How does a small helical protein hold on to a surface where oily side chains lie right beside charged ones? That is the problem posed by this site on an IrrE N-terminal-like domain-containing protein. Its strands and loops mix leucine, valine and phenylalanine with acids and bases, and covering the nonpolar groups risks taking water away from the charges. Every structure and outcome here comes from a structural model, so treat the effects as likely predictions that no experiment has checked.

Here is the target: MDIKLKVLNLIVKYGTKNPFKLAKKLNIEVLIEDLGEVRGLFKRVLRRKFIFINSKLNEFDKMLVCCHELGHAILHSSSEHQFLIDNTSLLRRSRLEDEANLFASYLLIPDDEVFEECEFRETETNFLMLEEIKRLRG

And here is the starting design, a minibinder of 63 residues: MTEKERLIARLARIHNRGGAREIRRLGLPESTIPKLERAFARYIERLYAEGDKEELEEMARRN

The predicted pose of the binder on its target:
């Protein structure tokens, strides 16, 4: 699956890169709650999709988490794996997490040349295995 | 505690079973578990308000 193309098609279709606006247009509920040490998660229950974002995150990190969880909602919403996504998708490193990070990177910075020139500060670290994402894009 | 509140709390605990297991596996603080449970309770409450009461009650009966 071409994740870059999927992201670009979403941006064109809905006219926005804002992950909160995209979630609304896709009927995905976003809930901001105290999640303790968990930054966010995607959950699907009764054929409804929702994204939890930890209320303790600053606004930039809330947006990064929203982009990441939107990746799960778009790429991994198959009912075949709904149980695992609902309970574990944020708490483990996996191929699914790599795909969600790649999705989020394209949504945040779609232009490859702009992305290659970006340096993220250490405080933005969870989205920010930047070298790993650069390899995944390449 | 009302019947609605009791149903919501029960379903939130049910939906948190996998999350609780994973949090323990990863060694994250146990205090994270009740926070996730409260987050799930708010979601269940929204489903209840949107008219999914019968499906929620059936889900609770199965568990």
């Amino acid at each position: 699956m071409d994740i870059k193309l999927k992201v670009l098609n979403l941006i064109v279709k809905y006219g926005t890169k804002n992950p909160f606006k995209l979630a609304k247009k896709l009927n995905i509920e976003v809930l901001i709650e105290d999640l303790g040490e968990v930054r966010g998660l995607f959950k699907r229950v009764l054929r409804r999709k929702f994204i939890f974002i930890n209320s303790k995150l600053n606004e930039f990190d809330k947006m990064l988490v929203c982009c990441h969880e939107l990746g799960h909602a778009i790429l991994h919403s198959s009912s075949e794996h709904q149980f695992l996504i609902d309970n574990t998708s944020l708490l483990r490193r996996s191929r699914l997490e790599d795909e969600a990070n790649l999705f989020a990177s394209y949504l945040l910075i779609p232009d490859d040349e702009v992305f290659e020139e970006c340096e993220f500060r250490e405080t933005e670290t969870n989205f920010l295995m930047l070298e790993e994402i650069k390899r995944l894009r390449g | 505690m009302t019947e609605k509140e009791r149903l919501i709390a029960r379903l939130a605990r049910i939906h948190n079973r996998g999350g609780a297991r994973e949090i323990r596996r990863l060694g994250l603080p146990e205090s994270t578990i009740p926070k996730l449970e409260r987050a799930f309770a708010r979601y269940i409450e929204r489903l209840y308000a949107e008219g999914d009461k019968e499906e929620l009650e059936e889900m609770a009966r199965r568990n």

The binder lays its second helix across the site. Its Phe40 and Tyr43 rest on the target's strands, while its Lys35, Arg42, Arg46 and Glu50 form salt bridges. Every mutation is in the binder, and each variant is made from the best design so far and compared with it.

We begin with Thr32Phe and Arg46Val, both in the second helix. The variant comes out behind in the prediction. Thr32 only grazes the target's loop from Leu35 to Val38, and Arg46 pairs with the target's Glu29. With added bulk at one position and no charge at the other, the model cannot place the binder reliably. Either mutation could be responsible.

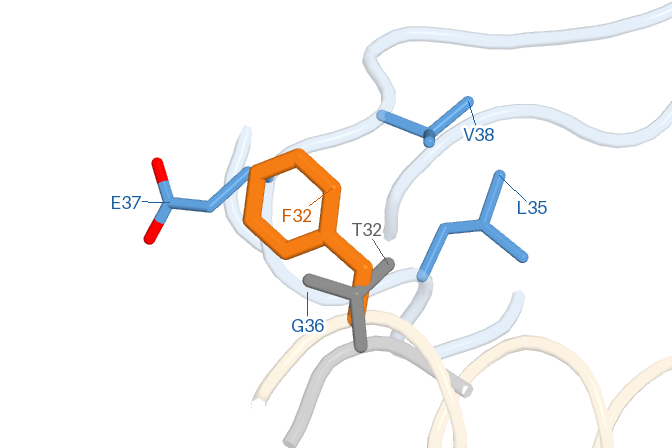
Thr32Phe is laid onto the earlier design's pose, with the old side chain gray, the new one orange, and target residues Leu35 to Val38 blue. These views use one predicted model apiece and draw its polar contacts as dashes; the description keeps to bonds found in a majority of the models.

Next come Lys35Arg and Leu36Tyr, a turn along the helix from Thr32. This pair is less likely to bind, by the model. Both original residues touch the target's Leu35, and the lysine also forms a salt bridge with its Asp34. The larger replacements may crowd that loop, though there is no dependable pose in which to check.

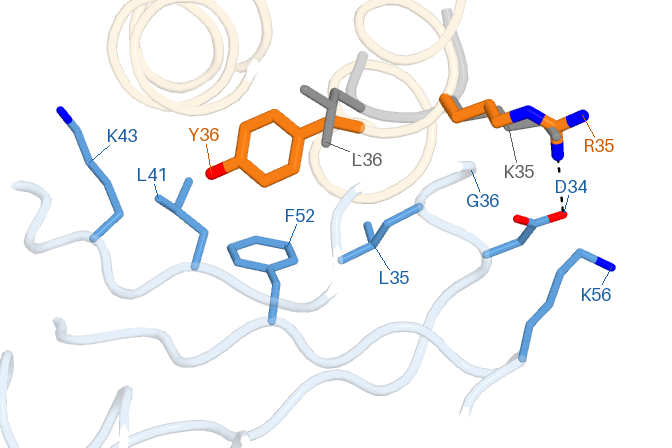
Lys35Arg and Leu36Tyr are shown with target residues including Asp34, Leu35 and Lys56.

Leu47Val, toward the far end of the same helix, leaves the prediction about level. Leucine lies against the target's Arg48, and the shorter valine does too, which may be why it matters so little. Leucine stays.

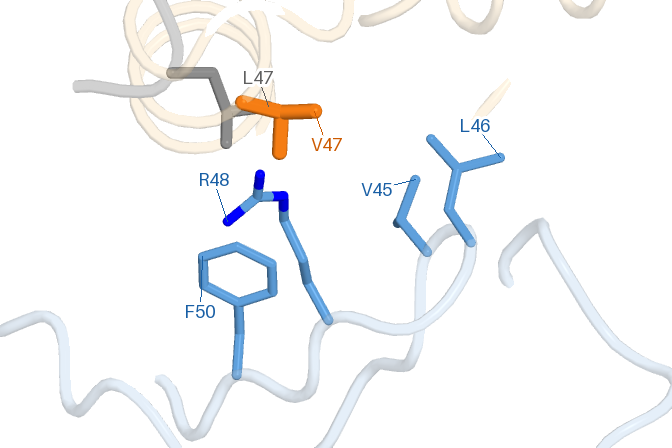
Leu47Val appears with the target's Val45, Leu46, Arg48 and Phe50.

Now take Phe40Tyr with Arg42Lys, in the middle of the helix. Together they fall behind in the prediction. Phe40 sits against the target's Leu41, Lys43 and Phe52, and Arg42 forms a salt bridge with its Glu33. Both substitutions look conservative, yet the model no longer settles on a binding arrangement.

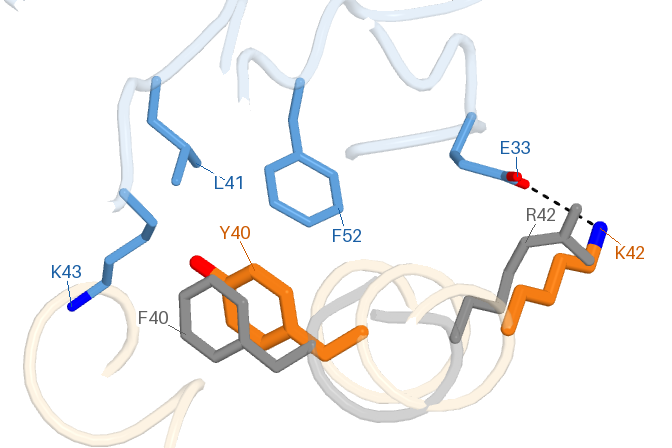
Phe40Tyr and Arg42Lys are drawn with the target's Glu33, Leu41, Lys43 and Phe52.

What about Phe40Tyr alone? It also comes out behind, again without a trustworthy pose. So an added hydroxyl is enough to hurt the prediction. A reasonable inference is that the ring occupies a snug, largely nonpolar spot, where a hydroxyl lacks either room or a hydrogen-bonding partner.

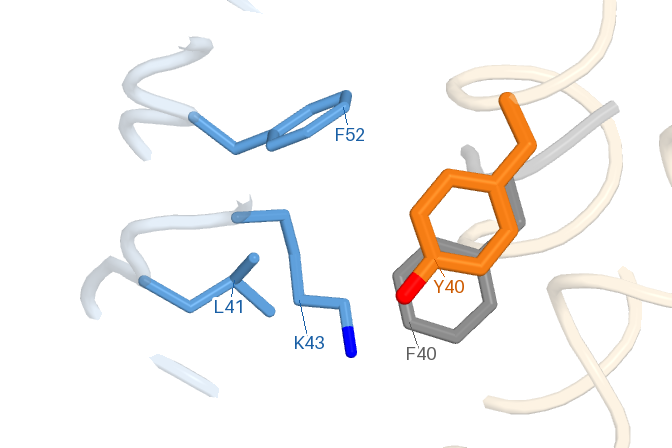
Phe40Tyr is seen with the target's Leu41, Lys43 and Phe52.

With Glu50Thr, at the end of the second helix, the design is about as likely to bind as before, by the model. The salt bridge to the target's Arg48 becomes a hydrogen bond, and the binder's Leu56 picks up contact with the target's Leu46. The mutation is not kept.

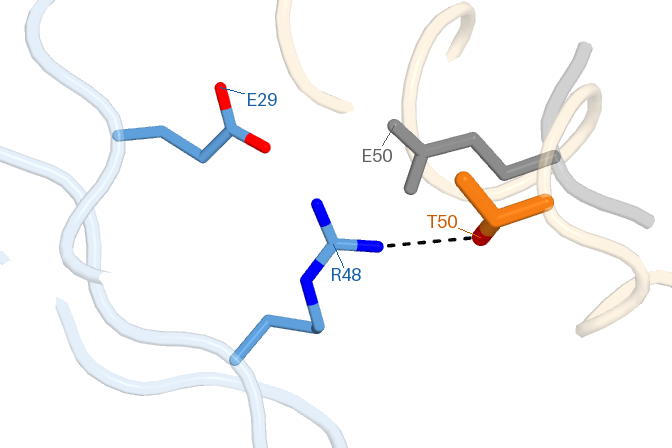
Glu50Thr is shown with the target's Glu29 and Arg48.

Ala39Glu and Phe40Leu change neighbours in the middle of the helix, and the prediction puts this variant behind. Ala39 lies against the target's Glu33 and Phe52, so a glutamate could meet both crowding and repulsion. Leucine, meanwhile, lacks the flat ring that Phe40 offers the target's Leu41 and Phe52. The pose is too uncertain to support either explanation over the other.

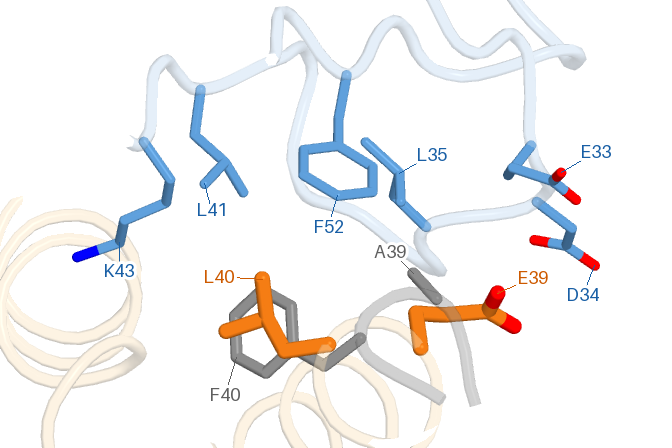
Ala39Glu and Phe40Leu appear with target residues including Glu33, Leu41 and Phe52.

Glu50Gln makes no real difference to the prediction. The neutral amide hydrogen-bonds to the target's Arg48 in place of the salt bridge, and the binder's Thr32 comes to rest on the target's Gly36. As with threonine, the negative charge seems dispensable. We stay with the starting design.

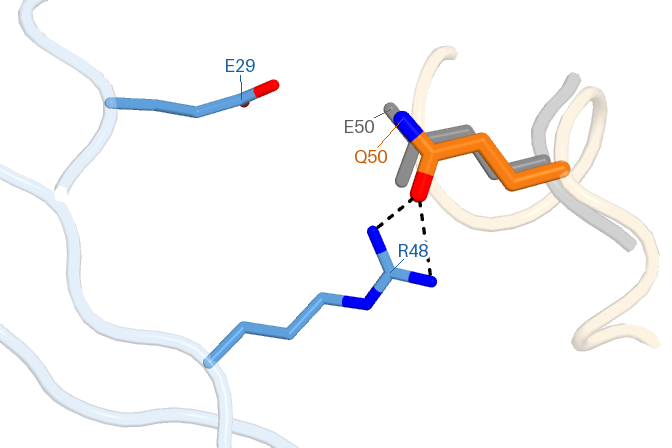
Glu50Gln is drawn with the target's Glu29 and Arg48.

Phe40Val makes the design less likely to bind, by the model, which finds no convincing placement for it. Valine is nonpolar, but probably too short to fill the ring's space against the target's Leu41, Lys43 and Phe52. Together with tyrosine, it suggests that this spot is particular about shape.

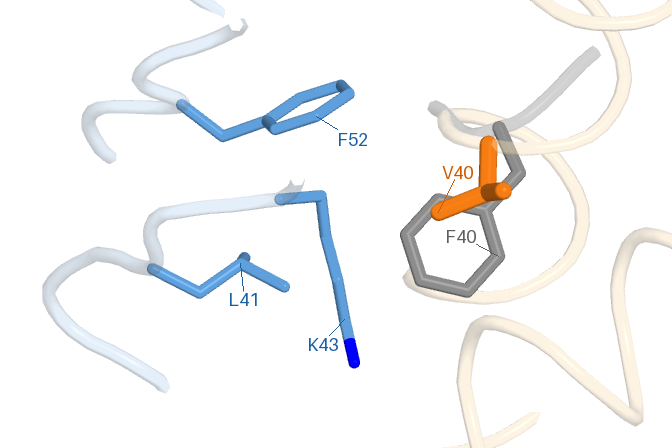
Phe40Val is shown with the target's Leu41, Lys43 and Phe52.

Consider Leu36Glu in the second helix with Glu55Asp in the third. This variant comes out behind in the prediction, with its pose unresolved. Leu36 contacts the target's Leu35, whereas Glu55 hardly reaches the target's Leu46. Putting a charge into a leucine-to-leucine contact is the more obvious suspect, but the pair cannot establish that.

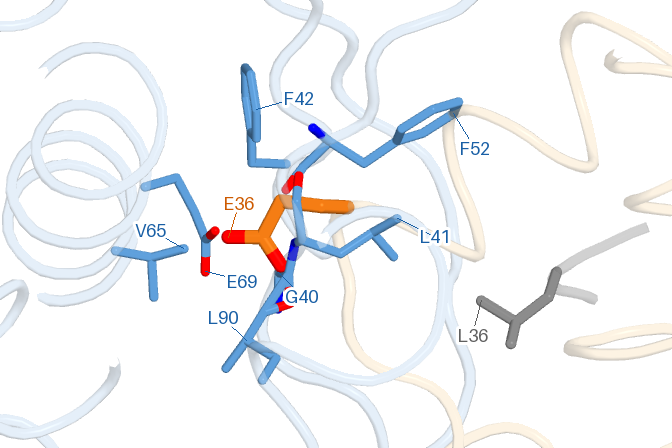
Leu36Glu is laid onto the earlier design's pose, with target residues including Leu41, Phe42 and Phe52.

Tyr43Ile, a turn beyond Phe40, comes out far ahead in the prediction. Tyrosine touches the target's Leu31, Val45 and Phe50, while isoleucine lies against its Phe50 and Phe52. A smaller, wholly nonpolar side chain may seat the helix better on those rings. Elsewhere, the binder's Arg46 gains packing against the target's Glu29, and the binder's Asp52 trades a salt bridge with the target's Arg48 for contact with its Leu46. This becomes the best design so far.

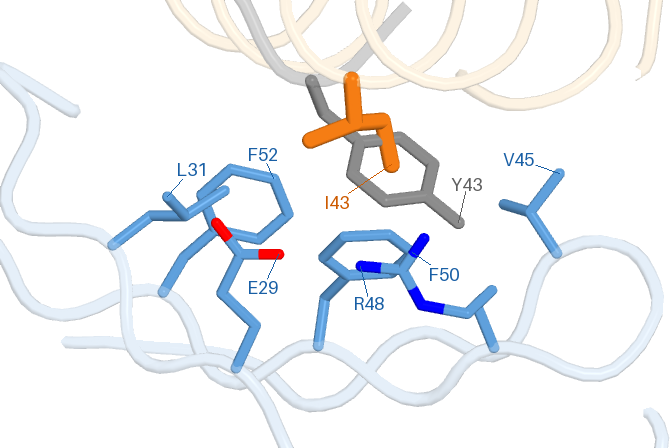
Tyr43Ile appears with target residues including Leu31, Val45, Phe50 and Phe52.

On that background we have Pro29Asn, in the loop before the second helix, and Leu36Lys. The result is far less likely to bind, by the model. Pro29 rests on the target's Glu37 and Leu36 on its Leu35, and their replacements leave no reliable pose. Once more a charge at binder position 36 accompanies a loss, though once more it has company.

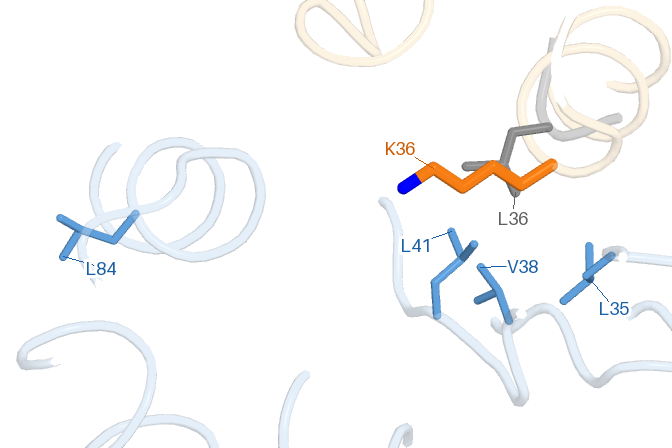
Leu36Lys is shown with the target's Leu35, Val38, Leu41 and Leu84.

Pro29Ala moves the design ahead in the prediction. Where proline simply touches the target's Glu37, alanine makes a backbone hydrogen bond to it. Proline has no amide hydrogen to donate, so restoring one plausibly explains the gain. The binder's Leu36 also reaches the target's Val38, although its Glu55 loses a salt bridge to the target's Arg47. We carry Ala29 forward with Ile43.

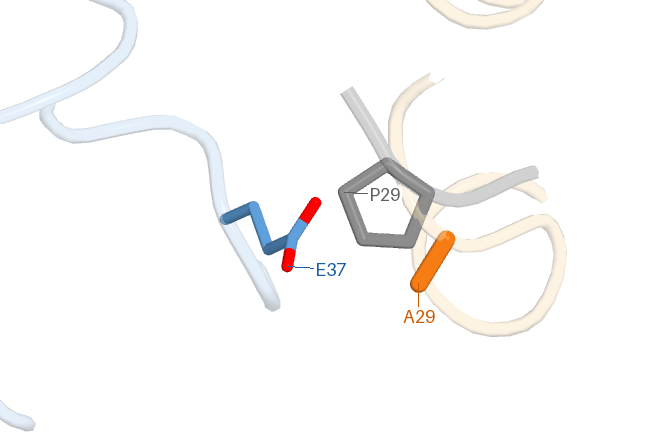
Pro29Ala is drawn with the target's Glu37.

Leu47Gln and Glu50Arg, at the helix's far end, roughly tie with the best design so far. Glutamine keeps leucine's contacts with the target's Val45 and Arg48, adds its Phe50, and hydrogen-bonds to the Val45 backbone. Arginine replaces the salt bridge to Arg48 with packing that brings like charges together. The pose shifts, so that the binder's Glu22 meets the target's Ser89 and its Glu55 pairs with the target's Arg47 again. Gains and costs may cancel, and neither mutation is kept.

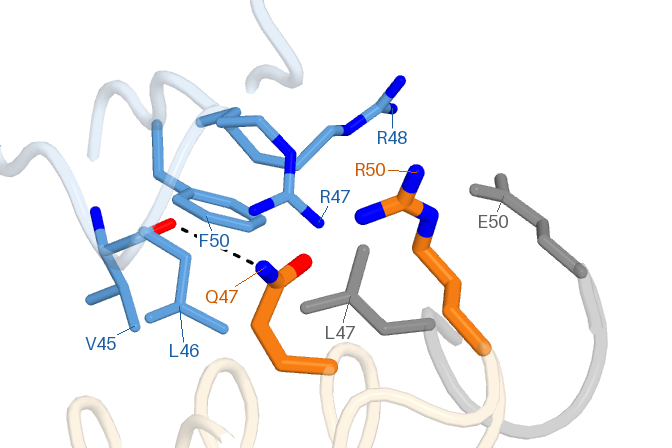
Leu47Gln and Glu50Arg appear with target residues including Val45, Arg48 and Phe50.

Back at the start of the helix, Thr32Gln falls far behind in the prediction. Threonine sits on the target's Gly36 and hydrogen-bonds to the backbone of its Glu37. Glutamine still touches that loop but bonds to the backbone of the target's Leu35, and the binder's Lys35 loses its salt bridge and packing with the target's Asp34. The longer side chain seems to disturb the fit, despite a new contact between the binder's Leu36 and the target's Leu84.

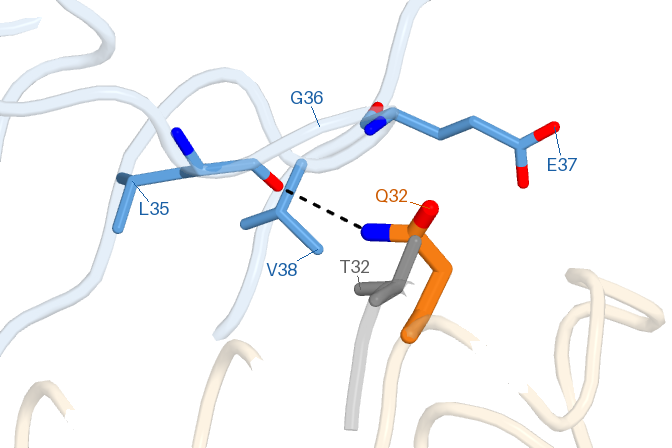
Thr32Gln is shown with the target's Leu35, Gly36, Glu37 and Val38.

Leu28Val, in the preceding binder loop, leaves the design much less likely to bind, by the model. Leucine spans the target's Glu37 and Ile85, while valine reaches only Glu37. The binder's Ala39 gains contact with the target's Glu33. Shorter reach may contribute, but these modest changes do not fully explain so large a drop.

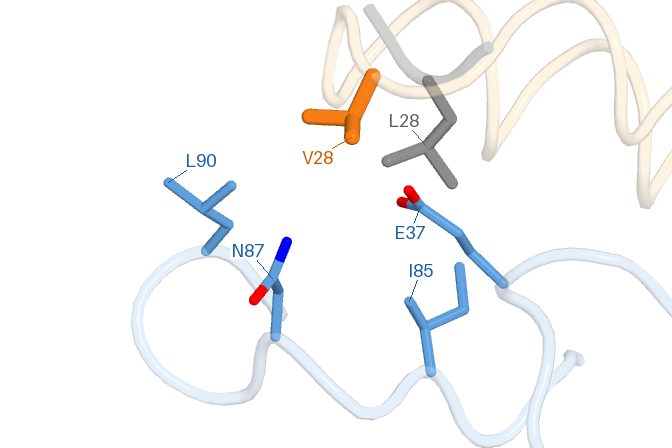
Leu28Val is seen with the target's Glu37, Ile85, Asn87 and Leu90.

Thr32Phe and Ala39Phe put two rings on the second helix, and the variant comes out far behind in the prediction. Phe32 touches the target's Leu35 and Val38 but gives up threonine's hydrogen bond to the Glu37 backbone. Phe39 keeps alanine's contact with the target's Phe52 and adds its Glu33 and Leu35. Meanwhile the binder's Leu28 leaves the target's Glu37. Although new salt bridges form to the target's Arg47, the extra bulk may spoil the close fit along the loop.

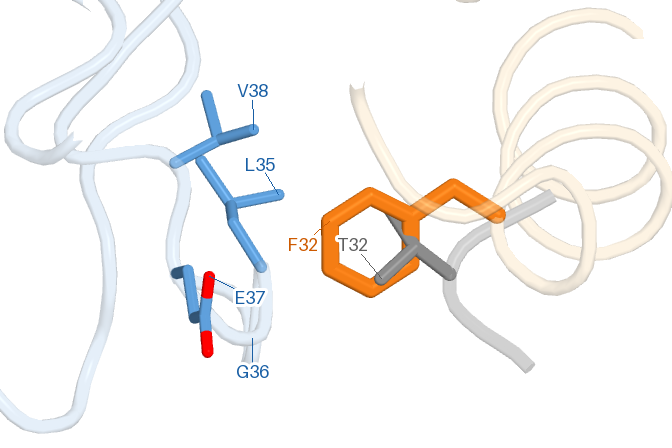
Thr32Phe is drawn with the target's Leu35, Gly36, Glu37 and Val38.

Over in the third helix, Glu55Phe lands behind in the prediction. In the best design so far, this glutamate lies against the target's Leu46. Phenylalanine might seem a natural partner for leucine, yet it makes no lasting contact with the target, and the binder's Leu56 loses touch with Leu46 as well.

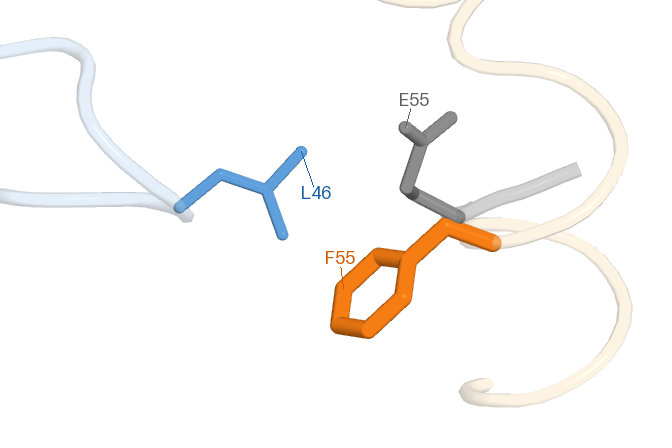
Glu55Phe appears with the target's Leu46.

Now combine Ile23Val, in the first helix, with Ile43Met. This variant is more likely to bind, by the model, and both mutations are kept. Neither residue at binder position 23 holds a contact with the target. Methionine retains the target's Phe50 and Phe52 and extends to its Lys43 and Val45, while the binder's Ala39 gains the target's Glu33. A flexible nonpolar chain covering more of the strands is an attractive explanation, although Val23 could contribute through the binder's own fold.

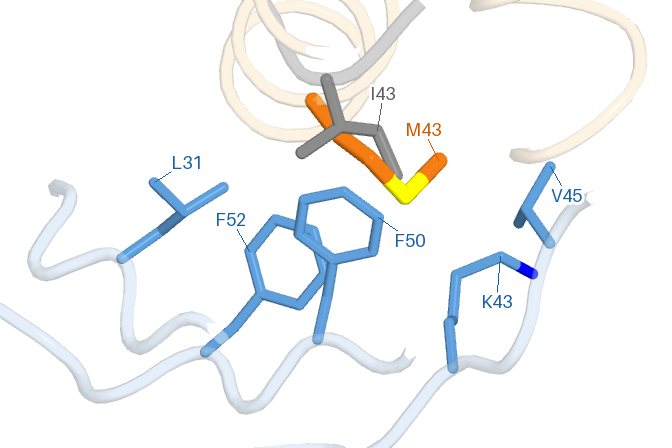
Ile43Met is shown with the target's Leu31, Lys43, Val45, Phe50 and Phe52.

That variant is the best overall, and it comes out far ahead of the start, with a confidently predicted interface. Its net changes are Ile23Val, Pro29Ala and Tyr43Met.

Here is its sequence: MTEKERLIARLARIHNRGGAREVRRLGLAESTIPKLERAFARMIERLYAEGDKEELEEMARRN

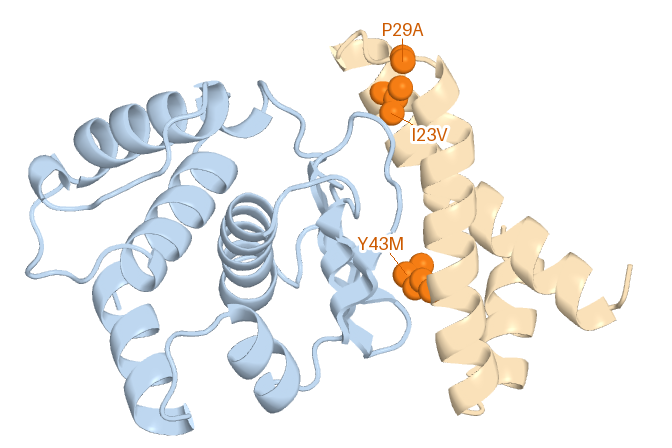
The whole final complex shows the target in pale blue and the binder in pale orange, with side chains that differ from the start as orange spheres.

So what does this target want? The predictions favor a helix with a well-fitted nonpolar face on the strands. At binder position 40 they favor phenylalanine, against the target's Leu41, Lys43 and Phe52, over tyrosine or valine. At position 43 they favor a nonpolar side chain without a ring, isoleucine or methionine, against the target's Phe50 and Phe52. Keeping the binder's Ala39 small and its Leu36 nonpolar also looks sensible, though that evidence comes from paired mutations.

Along the target's loop around Glu37, the predictions favor leucine's reach at binder position 28, a backbone able to hydrogen-bond at 29, and a short polar threonine at 32. They are more tolerant at binder positions 47 and 50, where the salt bridge to the target's Arg48 appears optional. What they discourage is extra length or bulk at 32, a shorter side chain at 28, phenylalanine at 55, and probably a charge at 36 or 39.